Designing a minibinder against ribosomal protein L14

The target is the 50S ribosomal protein L14 from the CS clade, a component of the large ribosomal subunit.

Target sequence: MIPKYSFLKIVDNSGAKLAQVIGFYGHQGGYASVGDVVKVVVKEARGEKTTAGVMRKAVVVEQKYPFHRQNGSHVQYLRNAAVLLSEKGQPIGNKVRSMLGVEFNKPRWAKLKSLSKRLF

The binder is a minibinder of 90 residues, starting from this sequence: GEAYALRVFKRRILRLMRILVNSKEPREKAVRKLLARLNRLKKAAKGYKNIRMSIRRKEDEDSDTVAVKLTHKKTPYRLIAHFDDDDDYQ

The site centres on an exposed target strand, S73 to Y77, flanked by hydrophobic L78, M99 and F120 and basic K95, R97 and R118. The binder's third strand pairs with it through backbone hydrogen bonds, while its first helix lies over the target's Q76 and L78. All structures and binding outcomes here come from a prediction model, and none is measured. Each candidate is made from and compared with the reference, the best design so far.

The first candidate changes P to N at position 76 and Y to S at position 77, and predicted affinity is far lower. In the reference's third strand, P76 touches the target's S73 and pairs with its H74, which the binder's Y77 also covers. The model cannot place the mutant reliably, so losing both rings may loosen this end of the pairing.

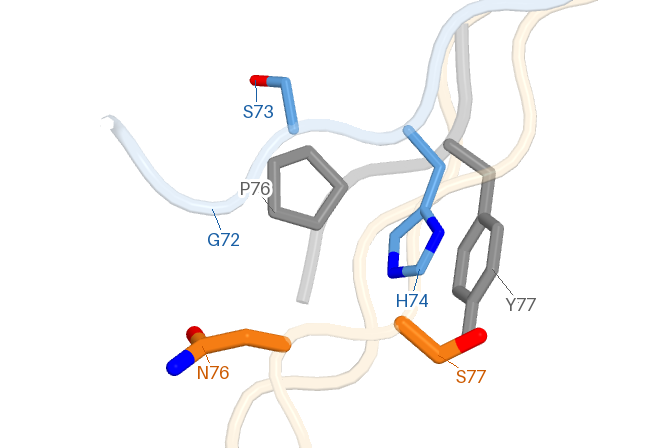
P to N at 76 and Y to S at 77, overlaid on the earlier pose near target G72, S73 and H74, with old side chains gray, new ones orange and target residues blue. Here and below, any dashes link polar atoms that lie close in one sampled model; the discussion ignores those that don't recur across predictions.

With L to Y at position 14 and K to R at position 58, computed binding is about the same. The larger helix residue Y14 keeps the target's Q76 and also reaches its L78, while R58, in the first strand, rests against target M99 as lysine did. The added contact brings no evident benefit.

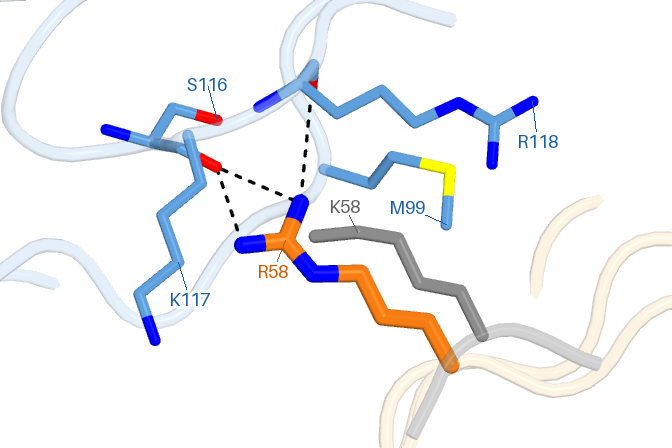
K to R at 58, with target M99, S116, K117 and R118.

Changing K to E at position 10 and M to R at position 17 weakens the modelled interaction. Both lie in the first helix, where K10 has no lasting target contact and M17 meets the target's L78. The mutant's placement is uncertain, but a charged arginine is plausibly a poor partner for leucine.

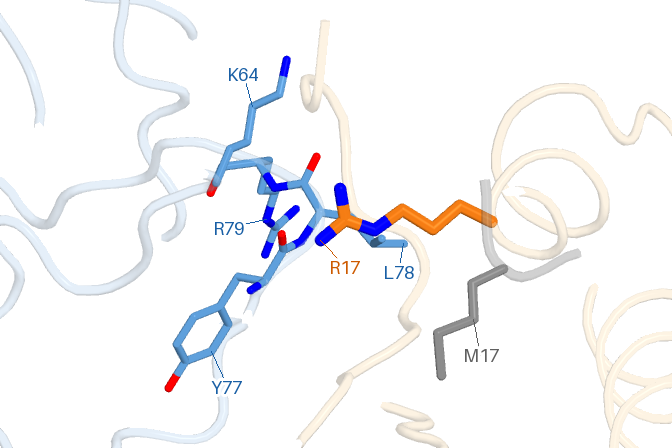
M to R at 17, overlaid on the earlier pose near target K64, Y77, L78 and R79.

Predicted affinity holds level after D to Y at position 62 and Y to F at position 77. The loop residue at 62 trades salt bridges with the target's K95 and R97 for ring contact with R97. F77 still covers target H74, suggesting that the tyrosine hydroxyl is dispensable.

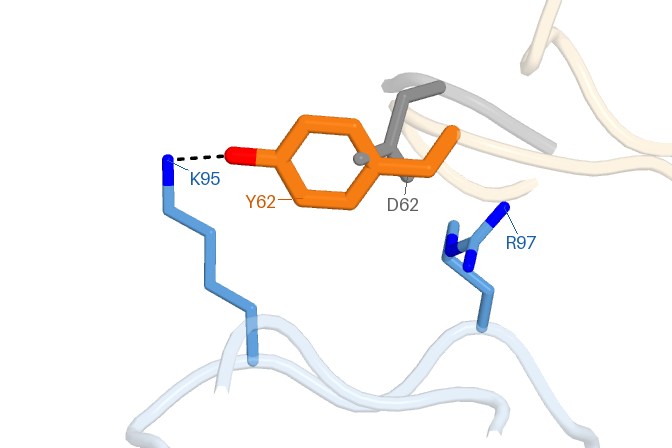
D to Y at 62, with target K95 and R97.

Next come H to R at position 82 and D to I at position 84, and computed binding goes down. In the reference's third strand, H82 hydrogen-bonds to the target's E62 amid R79, S98 and M99, and D84 lies against target R97. No dependable arrangement emerges for the mutant. Adding a positive charge and removing a negative one probably suits these arginines poorly.

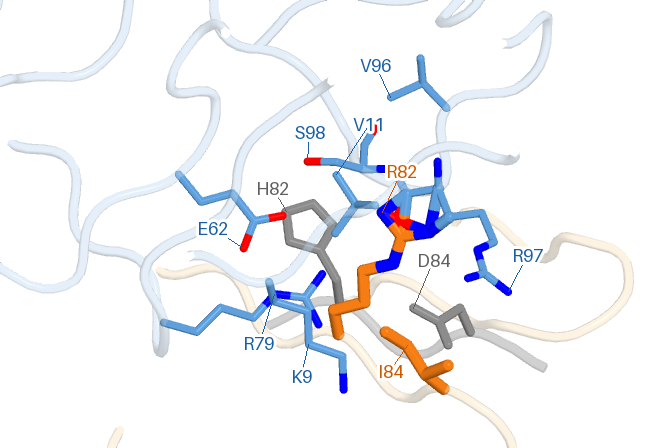
H to R at 82 and D to I at 84, with target K9, V11, E62, R79, V96, R97 and S98.

Pairing K to R at position 58 with P to T at position 76 strengthens the modelled interaction, and this candidate becomes the reference. R58 stays against the target's M99 and now hydrogen-bonds to the backbone of V96 and S98. T76 keeps proline's contacts with target S73 and H74, but threonine generally suits a strand better. Since R58 brought no gain alongside Y14, threonine may matter more, though neither mutation is tested alone.

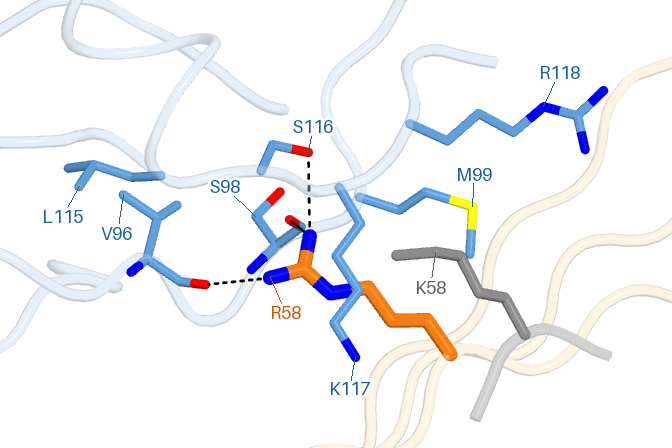
K to R at 58, with target V96, S98, M99 and L115 to R118.

A candidate with L to V at position 6 and T back to P at position 76 is less likely to bind, by the model. Helix position 6 stays clear of the target, and P76 makes the same contacts as threonine. The contacts do not explain the loss, although it fits a preference for threonine in this strand.

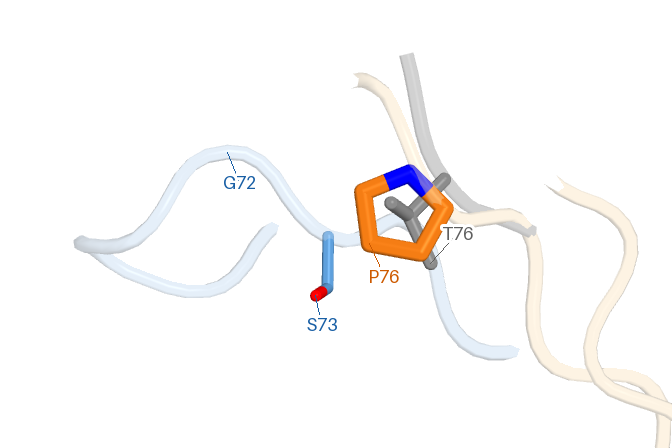
T to P at 76, with target G72 and S73.

R to S at position 58 with Y to D at position 77 leaves computed binding essentially unchanged. Serine loses arginine's hydrogen bonds and only grazes the target's M99 and K117. D77 hydrogen-bonds to the side chain and backbone of target H74, while the binder's T76 shifts its backbone bond from H74 to S73. Either the effects offset each other or both positions are tolerant.

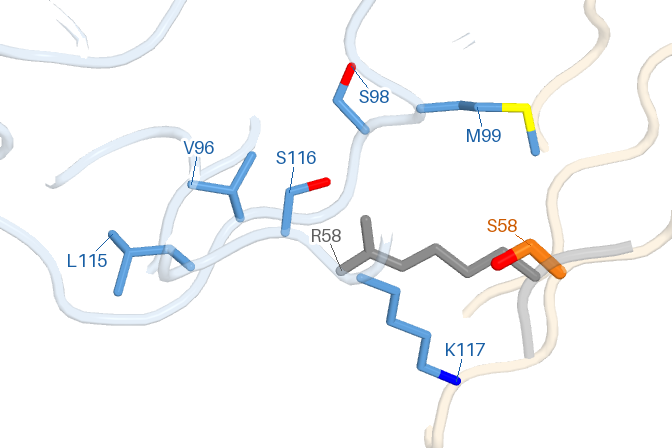
R to S at 58, with target V96, S98, M99 and L115 to K117.

Predicted affinity falls with K to M at position 10 and I to Y at position 80. Position 10 loses only a glancing contact with the target's Q76. In the third strand, Y80 keeps isoleucine's backbone bond to Q76 and its contacts with target Y77 and F120, and adds M99. The ring reaches further but may fit this hydrophobic patch less well.

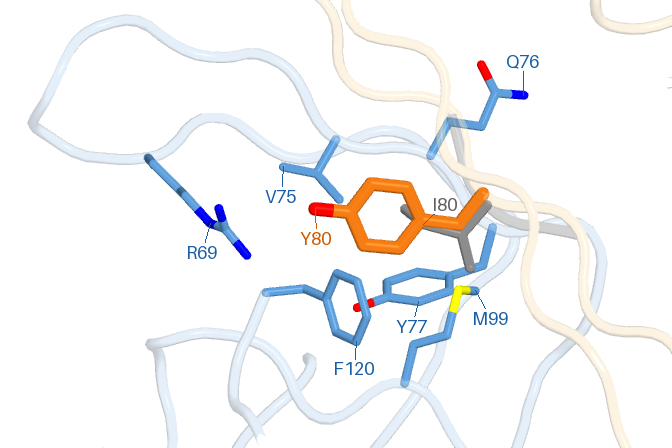
I to Y at 80, with target R69, V75, Q76, Y77, M99 and F120.

The modelled interaction also weakens with R to P at position 56 and A to L at position 81. Proline removes an unfavorable charge near the target's R118, and leucine makes fuller contact with target L78, although the binder's V21 loses it. Proline lacks a backbone NH, so disruption of the binder's first strand could outweigh the gains.

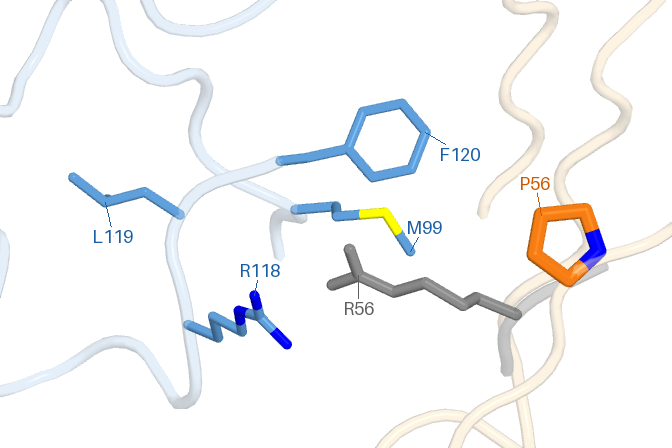
R to P at 56, with target M99, R118, L119 and F120.

With L to V at position 79 and A to P at position 81, computed binding drops. V79 brushes the target's Q76 as leucine did, and P81 meets target L78 more closely than alanine. The likely cost is a proline within the pairing strand, although the contacts show no damage.

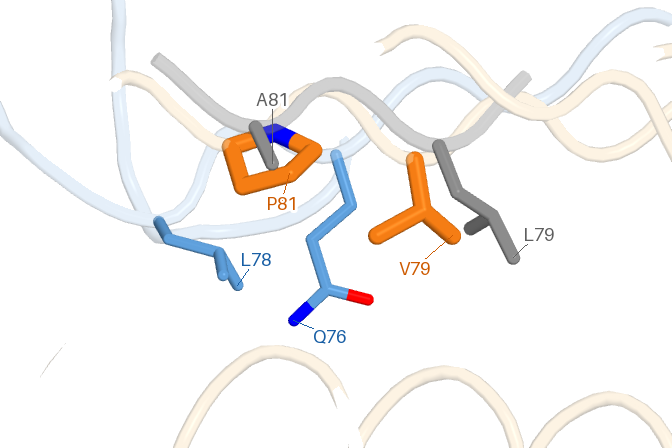
L to V at 79 and A to P at 81, with target Q76 and L78.

Mutating E to Q at position 61 and D to F at position 84 lowers predicted affinity. In this reference, loop residue E61 forms a salt bridge with the target's K95, and D84 with its K9 and R97. All are lost, and F84 merely leans on target R79 and R97. This basic surface appears to favor acidic partners.

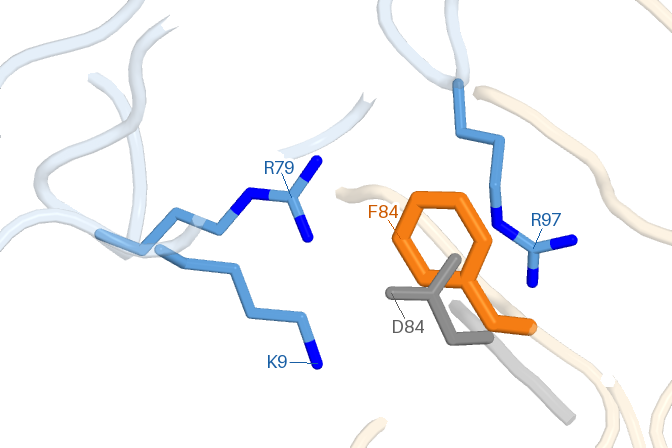
D to F at 84, with target K9, R79 and R97.

L to Q at position 79 together with I to F at position 80 gives a weaker modelled interaction. Position 79 remains marginal to the target's Q76. F80 retains isoleucine's contacts and adds target V75 and M99. As with tyrosine, an aromatic ring here touches more without an improvement, perhaps because it crowds the paired strands.

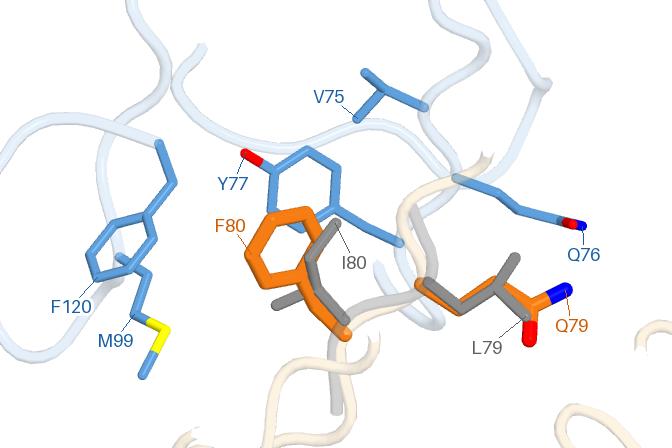
L to Q at 79 and I to F at 80, with target V75, Q76, Y77, M99 and F120.

After A to E at position 44 and S to Y at position 63, predicted affinity is much higher, and both mutations enter the reference. Position 44, in the second helix, makes no persistent target contact. In the second strand, serine only skims the target's R97, whereas tyrosine lies against R97 and S98, and the neighboring binder D62 gains a salt bridge to target K95. An aromatic ring suits arginine's flat guanidinium group, making Y63 the likelier contributor, though it is not isolated.

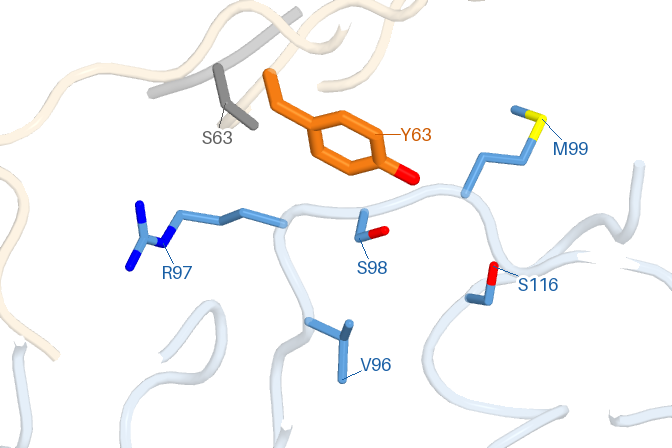
S to Y at 63, with target V96 to M99 and S116.

Computed binding falls sharply with I to T at position 80 and D to G at position 88. Loop position 88 has no steady target partner either way. T80 keeps isoleucine's contacts, but the binder's A81 loses target L78, and its H82 loses target Y77 and a backbone bond to M99. A smaller, more polar residue may seat this strand less firmly.

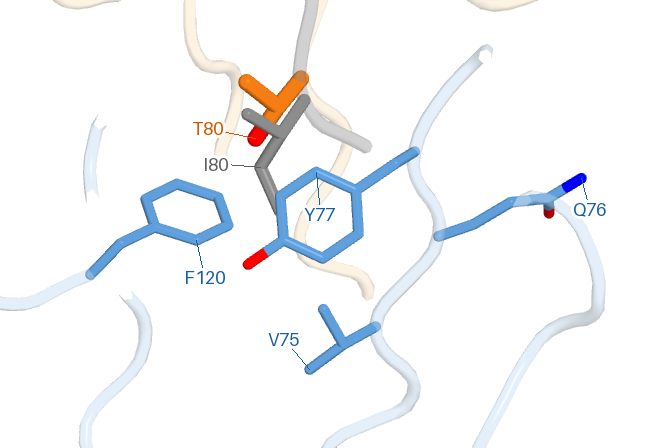
I to T at 80, with target V75, Q76, Y77 and F120.

The candidate with T to N at position 76 and Q to M at position 90 is far less likely to bind, by the model. Terminal position 90 stays off the target. N76 adds a hydrogen bond to the backbone of target G72, but the binder shifts, and its M17 and V21 leave target L78. Asparagine, like proline, favors strands less than threonine does, which may explain the loss.

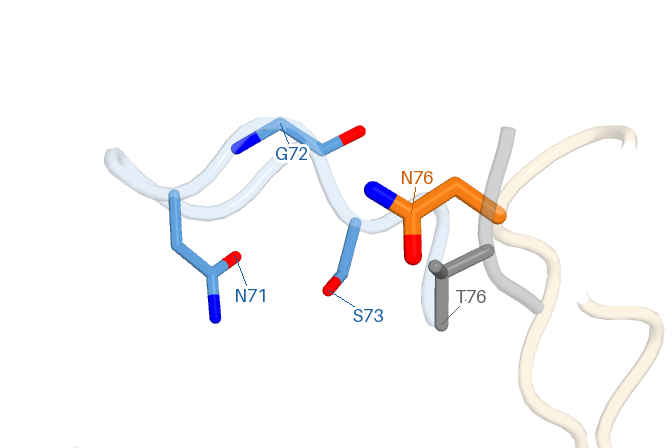
T to N at 76, with target N71, G72 and S73.

Combining Y back to S at position 63 with I to Y at position 80 makes the modelled interaction much weaker. Serine gives up the ring's hold on the target's R97 and S98, while Y80 gains target V75 and M99 but loses F120. The drop exceeds that of the earlier Y80 candidate, consistent with a real contribution from Y63.

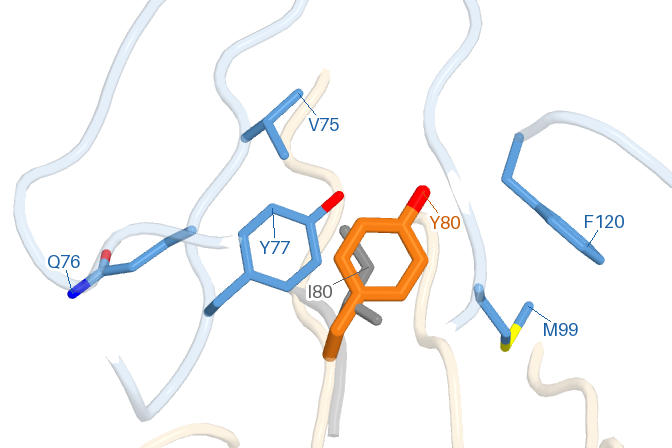
I to Y at 80, with target V75, Q76, Y77, M99 and F120.

R to E at position 58 and D to A at position 60, both in the first strand, make little difference to predicted affinity. In this reference R58 sits near the target's like-charged R118, and glutamate turns that repulsion into a salt bridge while keeping M99. Position 60 has no stable contact, but the binder's D62 loses its bridge to target K95, possibly cancelling the gain.

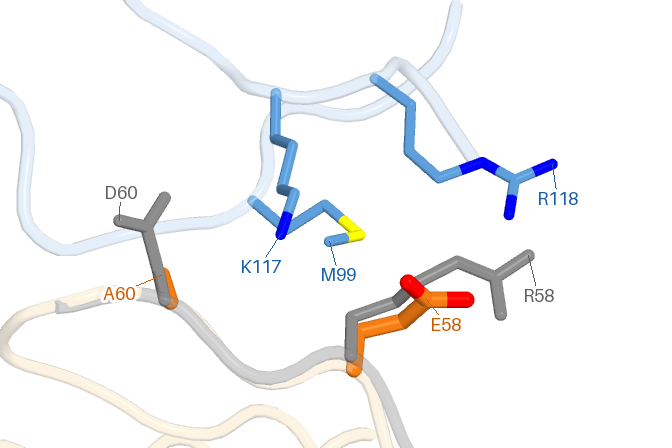
R to E at 58 and D to A at 60, with target M99, K117 and R118.

With R to W at position 78 and D to E at position 84, computed binding goes up, and the candidate becomes the reference. W78 preserves the backbone bonds to the target's H74 and Q76 and the contact with V75, removes a positive charge near target R69, and reaches F120. E84 keeps aspartate's salt bridges to target K9, R79 and R97. Relieved repulsion and added hydrophobic contact plausibly explain the gain, though the mutations are not separated.

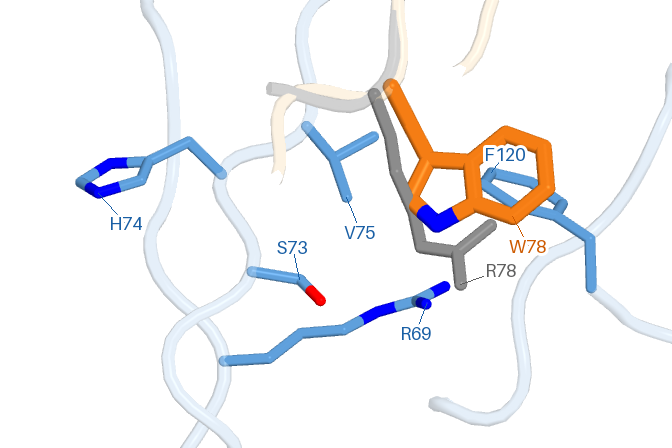
R to W at 78, with target R69, S73, H74, V75 and F120.

This is the best design overall, with a confidently modelled interface and far higher predicted affinity than the start. It carries E44, R58, Y63, T76, W78 and E84.

Final sequence: GEAYALRVFKRRILRLMRILVNSKEPREKAVRKLLARLNRLKKEAKGYKNIRMSIRRREDEDYDTVAVKLTHKKTTYWLIAHFEDDDDYQ

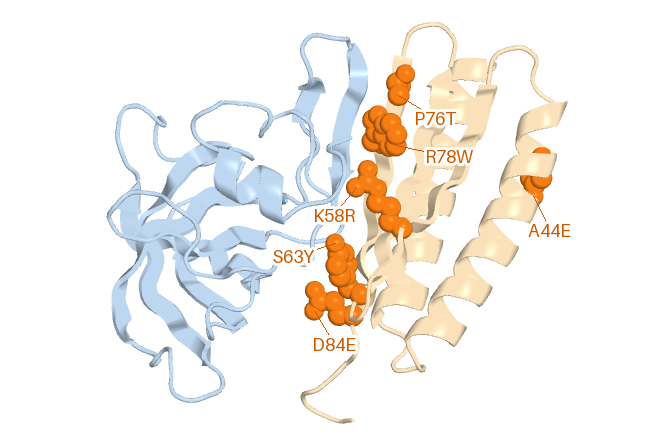
The final complex, with the target pale blue, the binder pale orange and side chains that differ from the start as orange spheres.

The predictions favor a binder whose strand pairs with the target's H74 and Q76, though paired mutations make each position's preference an inference. Along that strand they favor threonine at 76, tryptophan at 78 against target V75 and F120, isoleucine at 80 against target Y77 and F120, and histidine at 82 beside target E62. Hydrophobic helix residues at 17 and 21 cover the target's L78. Its basic surface is best met by tyrosine at 63 against R97, an acid at 84 facing K9, R79 and R97, and acidic loop residues near K95. Binder positions 58 and 77 accept varied side chains in the combinations tried.

The predictions disfavor proline within the binder's strands, asparagine at 76, aromatic or polar replacements at 80, arginine at 17 or 82, and loss of the acid at 84. Additional contacts alone do not reliably raise computed binding, and side chains that preserve the strand pairing while matching the local charge tend to fare best.